User: How can a small protein grip a face of β-strands where greasy valines and isoleucines lie among charged arginines and lysines? The target is a cobalamin synthesis protein cobW-like protein from Paraburkholderia silvatlantica, and the binder has 88 residues.

Target: MTHTHDDDVMSFVYRNTTPLDQEKLDAFFGTIVSIYGASMLRYKGVLNIAGLDRRLVFHGVHMIFGADFGKAWSPNDIRETRIVFIGKQLPADIIKAGLDGCA

Starting binder: DGKLYEVLAVARYNEKKNKVIIEFAIFDEDFNLIAAGKVVIDLDTGDVEITTIDEDEELVQKVGKVVAEKMKKADDYNIPFSFYVIVQ

Folding the sequences together gives this model.
Amino acid sequence: MTHTHDDDVMSFVYRNTTPLDQEKLDAFFGTIVSIYGASMLRYKGVLNIAGLDRRLVFHGVHMIFGADFGKAWSPNDIRETRIVFIGKQLPADIIKAGLDGCA
Amino acid sequence: DGKLYEVLAVARYNEKKNKVIIEFAIFDEDFNLIAAGKVVIDLDTGDVEITTIDEDEELVQKVGKVVAEKMKKADDYNIPFSFYVIVQ
Repeated sequence: MTHTHDDDVMSFVYRNTTPLDQEKLDAFFGTIVSIYGASMLRYKGVLNIAGLDRRLVFHGVHMIFGADFGKAWSPNDIRETRIVFIGKQLPADIIKAGLDGCA
Repeated sequence: DGKLYEVLAVARYNEKKNKVIIEFAIFDEDFNLIAAGKVVIDLDTGDVEITTIDEDEELVQKVGKVVAEKMKKADDYNIPFSFYVIVQ
């Protein structure tokens, strides 16, 4: 493989059409920010939350993150959680598996 | 007219290879993540490589060129940045 892949910055996108449980998600994000927050340079996206007819807009920088209600899901929308994570040597498989566990 | 997008980018300078690597993501006006990509700028040659991380390759290519132009004019390569862009 090449030397061009360094360990400074990487990104990945999480996608899931299964609604996520808000309580599990709050707990999981608290955990990953506690462990990986210094390495999570930017993360942002939309969450499909079980029982919520609106997008939950999620965003963060390092240890600081927030969520706001976004636009309501329209009948024609495919409700999908879609979040980008940008950071240093992020454990993509661990983060994706933890988010899947919130479904 | 074109569509308005928000671009979120994080850049890093690789001293060993004299390259700037930029990871970026593209959001629509409703904050949906539409696409994600990567730009590599070789500072020795000026060559720019744009690759798709997450779908909408055409949009990634168009936006990636704007990202590359902004980074070539930047004074600091090791910062996160964001901007709005209109794409036809």

Reply: It has to cover the nonpolar surface while accommodating the charges around it. Every structure and binding effect discussed here is computed, and none is measured. Each step makes replacements in the incumbent, the best binder so far, and is judged against it.

User: Binder Asp30, in a loop, forms a salt bridge with target Lys71. With arginine in place of Asp30, does predicted binding match, exceed or fall short of the incumbent's?

Reply: It falls short, and no reliable complex emerges. Arginine probably turns an attraction to the lysine into repulsion.

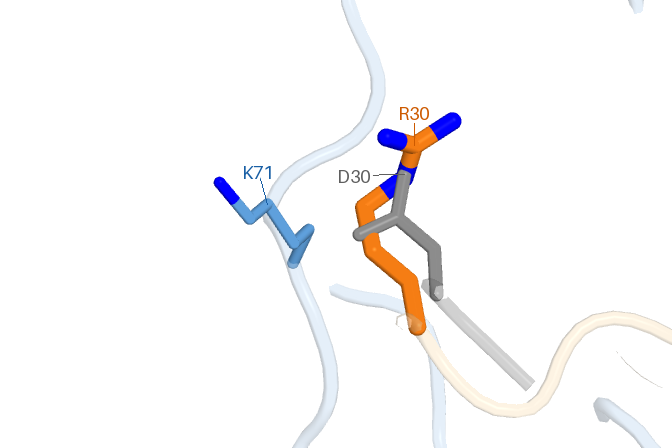
Arginine in place of Asp30 near target Lys71, with the old side chain gray, the new one orange and target residues blue. Throughout, dashed lines are the polar contacts of just the one model drawn; only those that persist from model to model count as bonds in the text.

User: Binder Val10, on the first strand, nestles against target Leu41, Arg42 and Ile86. Is phenylalanine in place of Val10 predicted to be beneficial?

Reply: No, detrimental. The binding arrangement becomes uncertain, perhaps because the ring is too large for the space valine fills.

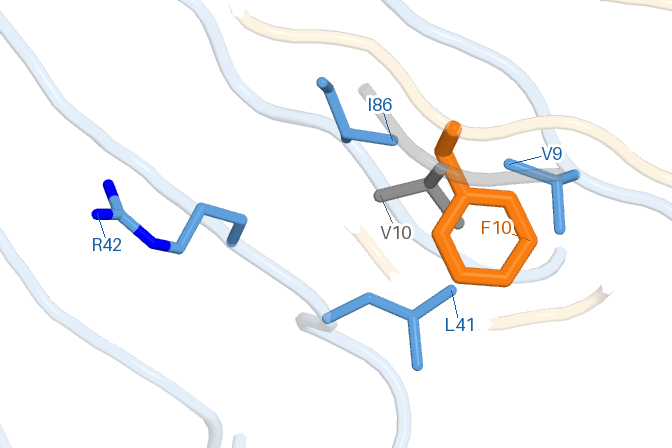
Phenylalanine in place of Val10, with target Val9, Leu41, Arg42 and Ile86.

User: Binder Phe27 rests on target Lys44, and binder Pro80 on target Arg42. What are tryptophan in place of Phe27 and phenylalanine in place of Pro80 expected to do to binding?

Reply: Likely diminish it. The model cannot place this binder with confidence. Both add bulk, so either could crowd the interface.

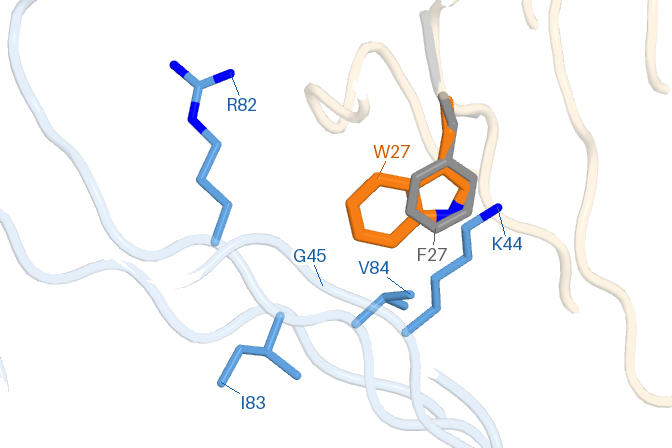
Tryptophan in place of Phe27, with target Lys44, Gly45, Arg82, Ile83 and Val84.

User: On the binder's second strand, Ile21 has no lasting target contact, while Phe27 meets target Lys44. How does predicted affinity change with leucine in place of Ile21 and glutamate in place of Phe27?

Reply: It falls, leaving no dependable pose. An acid near lysine does not ensure a gain. Losing the ring's packing may matter, but the replacements cannot be judged separately.

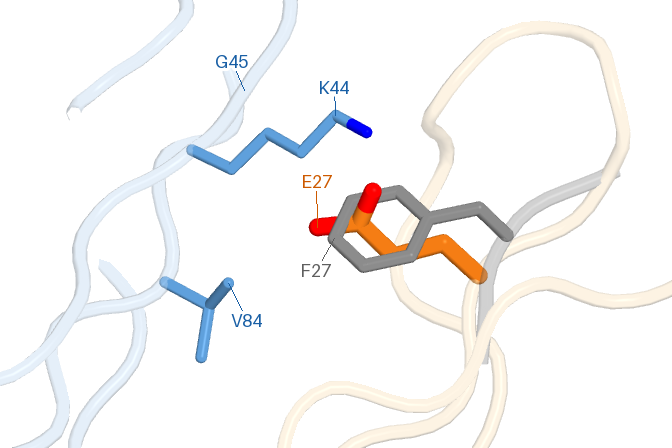
Glutamate in place of Phe27, with target Lys44, Gly45 and Val84.

User: Binder Leu33, in a loop, lies against target Val13, Arg82, Ile83 and Val84, and its backbone hydrogen-bonds to that arginine. Characterise the predicted outcome of tyrosine in place of Leu33.

Reply: Impaired binding, with no settled pose. A long, rigid ring may fit this patch poorly.

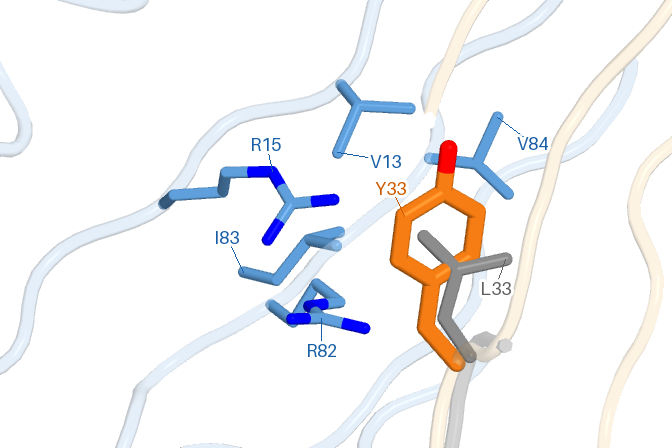
Tyrosine in place of Leu33, overlaid on the earlier design's pose, with target Val13, Arg15, Arg82, Ile83 and Val84.

User: At the same patch, how does alanine in place of Leu33 compare with the incumbent in predicted binding?

Reply: It falls short, again without a trustworthy complex. Alanine presumably leaves the patch underfilled. Together with tyrosine, this suggests that size and shape both matter.

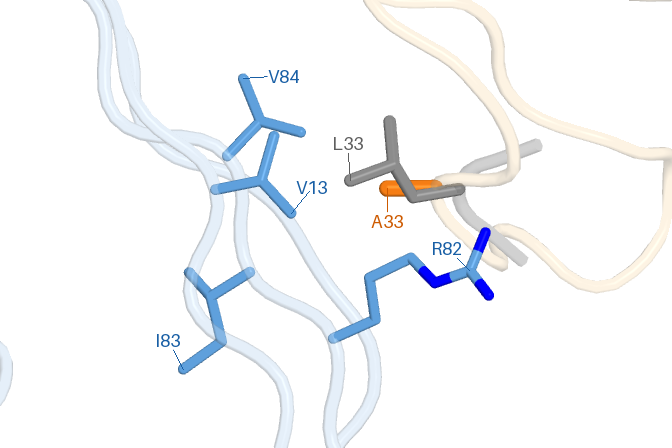
Alanine in place of Leu33, with target Val13, Arg82, Ile83 and Val84.

User: Returning to the salt bridge with target Lys71, is asparagine in place of Asp30 expected to help binding?

Reply: No, it is detrimental, and the pose is uncertain. Asparagine keeps roughly the shape without the charge, so this and the arginine result point to the negative charge.

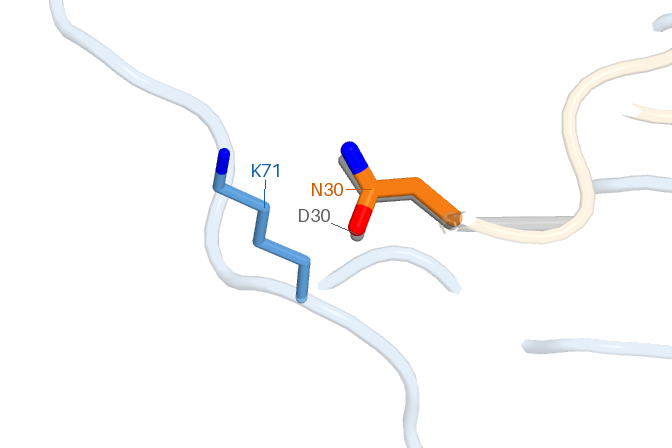
Asparagine in place of Asp30, with target Lys71.

User: Binder Leu8, on the first strand, leans on target Arg42. What is histidine in place of Leu8 predicted to do to binding?

Reply: Likely diminish it. No convincing complex forms. A polar ring may suit the arginine's hydrocarbon stem less well than leucine does.

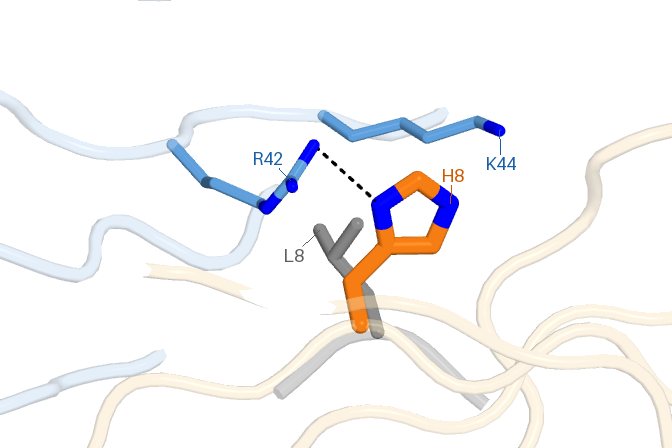
Histidine in place of Leu8, with target Arg42 and Lys44.

User: Binder Glu55, in a loop, forms salt bridges with target Arg15 and Arg82. Describe the change in predicted affinity with asparagine in place of Glu55.

Reply: It falls, and the binder has no reliable placement. Shorter and neutral, asparagine cannot make those bridges, which plausibly explains the loss.

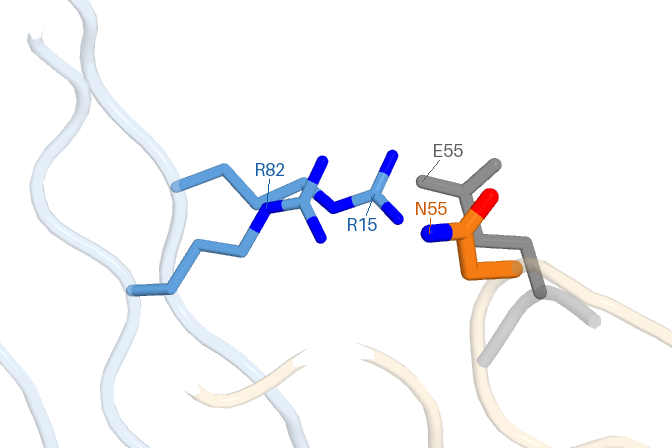
Asparagine in place of Glu55, with target Arg15 and Arg82.

User: Binder Glu23, on the second strand, touches target Val9, Met10, Ser11 and Ile86 and hydrogen-bonds to the serine. What is the predicted outcome of aspartate in place of Glu23?

Reply: Greatly improved binding, making this the incumbent. Aspartate keeps the hydrogen bond and still touches target Ile86. Binder Leu8 gains contact with target Lys44, while binder Arg12 pairs with target Asp7 and escapes the like charge of target Lys88. The shorter acid may push less charge into nonpolar surroundings and let its neighbours settle.

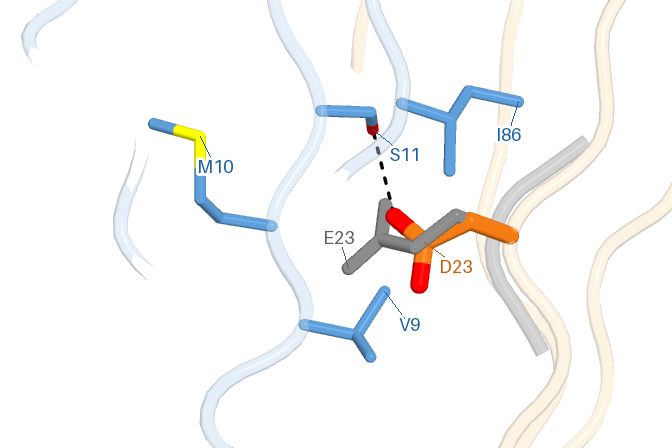
Aspartate in place of Glu23, with target Val9, Met10, Ser11 and Ile86.

User: Besides pairing with target Asp7, binder Arg12 touches target Val9 and hydrogen-bonds to its backbone. Does lysine in place of Arg12 retain, exceed or fall short of the incumbent's predicted binding?

Reply: It falls far short, with no credible pose. The charge is unchanged, so arginine's reach and broad hydrogen-bonding head probably matter.

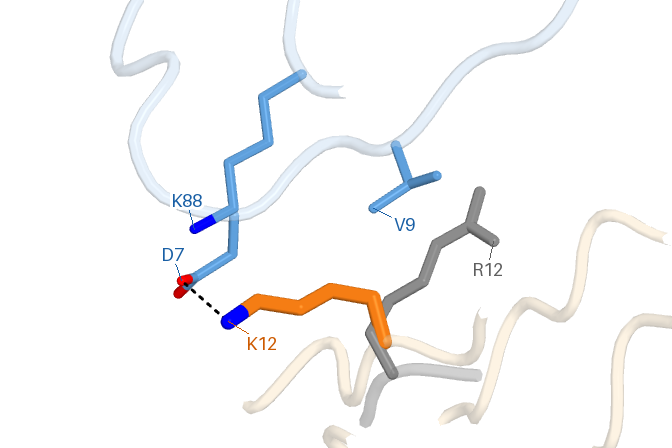
Lysine in place of Arg12, with target Asp7, Val9 and Lys88.

User: Binder Ala36, on the third strand, only grazes target Val13. Can methionine in place of Ala36 be expected to benefit binding?

Reply: No, it is detrimental. Methionine reaches target Val13 and Val84, but binder Asp23 loses target Ile86 and binder Asp54 loses target Val13. The added bulk seems to displace existing contacts.

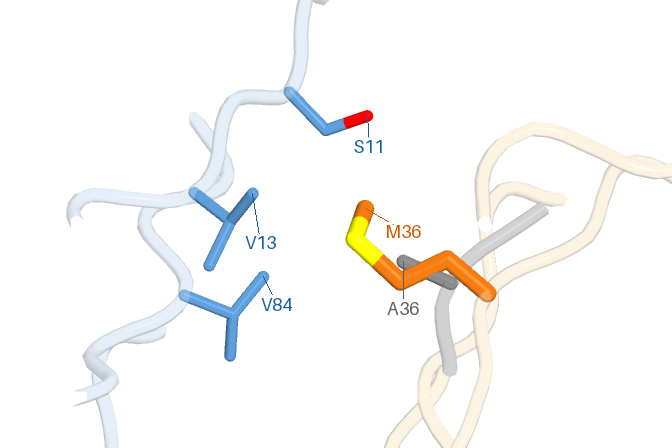
Methionine in place of Ala36, with target Ser11, Val13 and Val84.

User: Binder Asp23 meets target Ser11 and Ile86, while binder Lys72, in the helix, has no stable target contact. What are methionine in place of Asp23 and leucine in place of Lys72 predicted to do to binding?

Reply: Likely enhance it, and both enter the incumbent. Methionine gives up the hydrogen bond but spreads across target Val9, Met10, Ser11 and Ile86. Binder Asn14 and Lys17 engage target Asp8, although binder Arg12 loses target Asp7 and approaches target Lys88 again. Glutamate's reach without its charge may suit this surface. Leu72 stays clear of the target, but an indirect contribution remains possible.

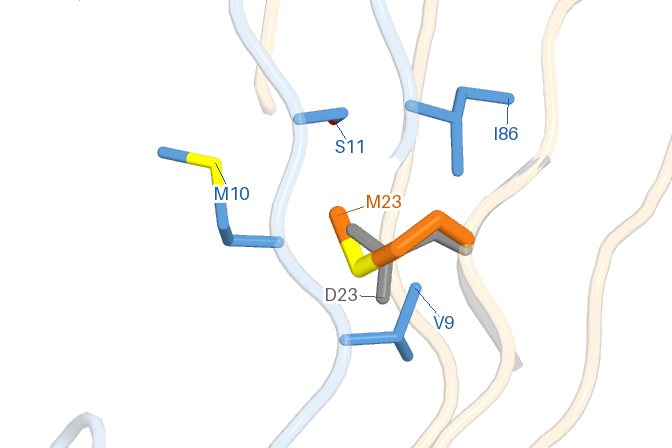
Methionine in place of Asp23, with target Val9, Met10, Ser11 and Ile86.

User: Binder Lys17, in a loop, now forms a salt bridge with target Asp8, and binder Ile53 brushes target Ser11. How does predicted affinity change with glutamate in place of Lys17 and valine in place of Ile53?

Reply: It falls. Glutamate has no lasting target contact, valine still brushes the serine, and binder Arg12 gains target Leu41. Reversing the charge near an acidic loop is a plausible cause, though valine may contribute.

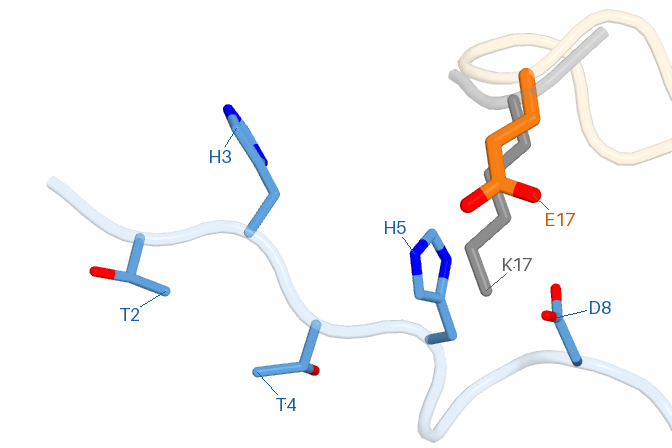
Glutamate in place of Lys17, with target Thr2, His3, Thr4, His5 and Asp8.

User: Binder Glu6 forms a salt bridge with target Lys44, and binder Leu33 still covers the patch around target Val13 and Val84. Characterise the predicted outcome of aspartate in place of Glu6 with glutamine in place of Leu33.

Reply: Severely impaired binding, without a dependable complex. The shorter acid may miss the lysine, or the polar amide may suit the greasy patch badly, or both.

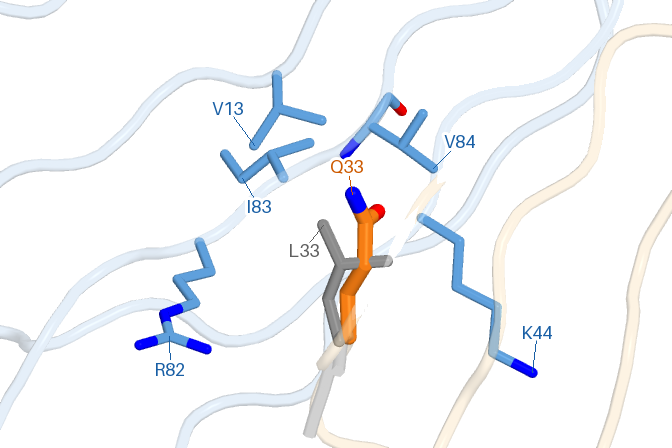
Glutamine in place of Leu33, overlaid on the earlier design's pose, with target Val13, Lys44, Arg82, Ile83 and Val84.

User: Binder Phe31, in a loop, touches target Val57. How does aspartate in place of Phe31 compare with the incumbent in predicted binding?

Reply: It far exceeds it and becomes the incumbent. Aspartate still touches the valine and adds a salt bridge with target Lys44. Binder Ile34 gains a backbone hydrogen bond to target Arg82, and binder Asp54 a salt bridge with it, while binder Val10 loses target Arg42. An acid here probably complements the basic surface and seats the loop better.

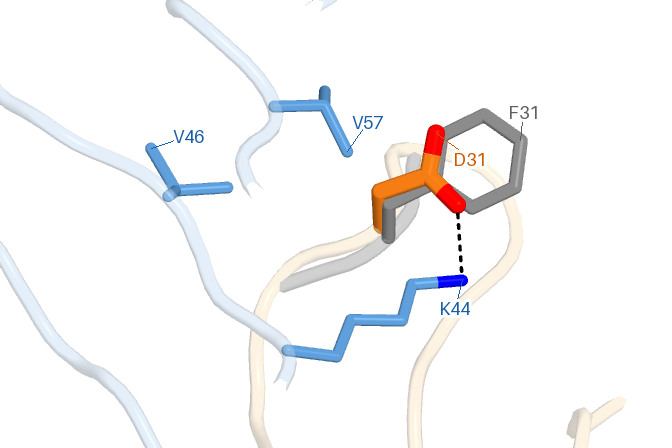
Aspartate in place of Phe31, with target Lys44, Val46 and Val57.

User: Given that backbone bond from binder Ile34 to target Arg82, is glutamine in place of Ile34 predicted to be beneficial?

Reply: No, it is roughly inconsequential, so the incumbent stays. Glutamine makes no stable contact, binder Asp54 and Glu55 lose bonds to target Arg82, and binder Leu33 loses target Ile83. The contacts do not explain why this costs so little.

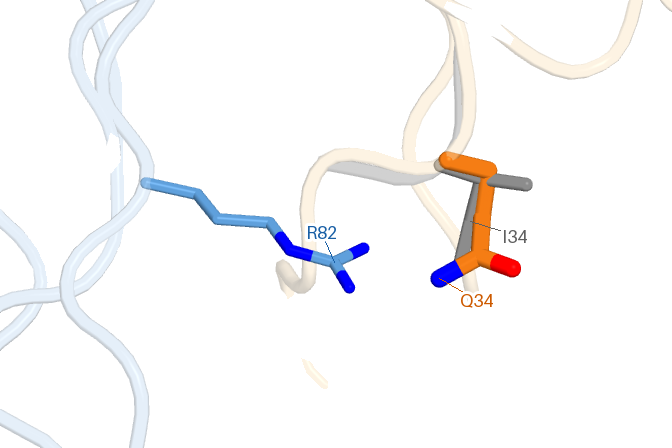
Glutamine in place of Ile34, with target Arg82.

User: Binder Leu33 occupies its usual patch, and binder Asp54 touches target Val13 while pairing with target Arg15 and Arg82. What are phenylalanine in place of Leu33 and glutamate in place of Asp54 expected to do to binding?

Reply: Likely diminish it greatly. No reliable pose remains. Both enlarge side chains in the same region, so crowding is plausible, though neither can be singled out.

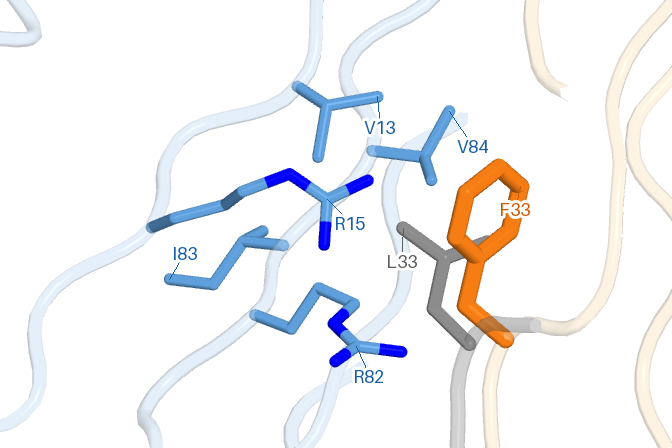
Phenylalanine in place of Leu33, with target Val13, Arg15, Arg82, Ile83 and Val84.

User: Binder Leu8 now rests on target Lys44, and binder Lys17 only skims target Asp8. Describe the change in predicted affinity with valine in place of Leu8 and glutamate in place of Lys17.

Reply: It falls. Valine contacts target Arg42 instead, glutamate has no lasting partner, and binder Asp31 loses its packing against target Lys44. Reduced cover of that lysine or the charge reversal could be responsible. Glutamate here accompanies both this loss and an earlier one, but is never tested alone.

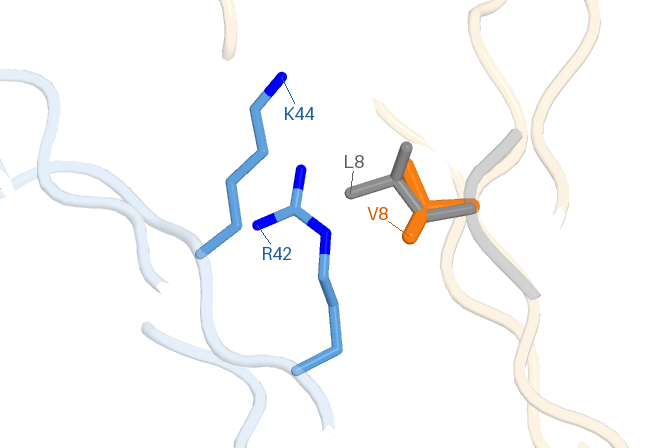
Valine in place of Leu8, with target Arg42 and Lys44.

User: Which design is best overall, and what does this target want from a binder?

Reply: The best has methionine in place of Glu23, aspartate in place of Phe31 and leucine in place of Lys72. Its modelled interface is confident, and its predicted binding is far better than the starting binder's.

Final binder: DGKLYEVLAVARYNEKKNKVIIMFAIFDEDDNLIAAGKVVIDLDTGDVEITTIDEDEELVQKVGKVVAEKMLKADDYNIPFSFYVIVQ

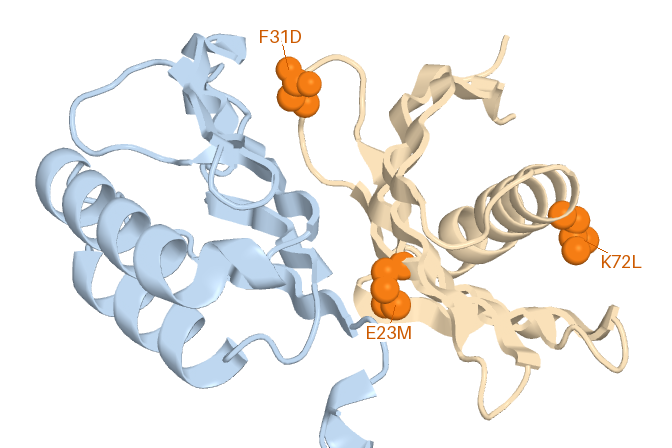
The final complex, with the target pale blue, the binder pale orange and side chains that differ from the start as orange spheres.

The predictions favor closely fitted nonpolar side chains: binder Leu33 against target Val13, Ile83 and Val84, binder Val10 against target Leu41 and Ile86, and binder Leu8 and Phe27 along target Lys44. At binder position 23, aspartate outperforms glutamate, and methionine does better still when accompanied by Leu72.

They also favor acids facing the target's basic residues: binder Asp30 at target Lys71, binder Glu6 and Asp31 at target Lys44, and binder Asp54 and Glu55 by target Arg15 and Arg82. Beside target Val9, binder position 12 prefers arginine to lysine.

They argue against extra bulk at binder positions 10 and 36, a ring or a tiny side chain at 33, histidine at 8, removing the charge at 30 or 55 and, less certainly, an acid at 17.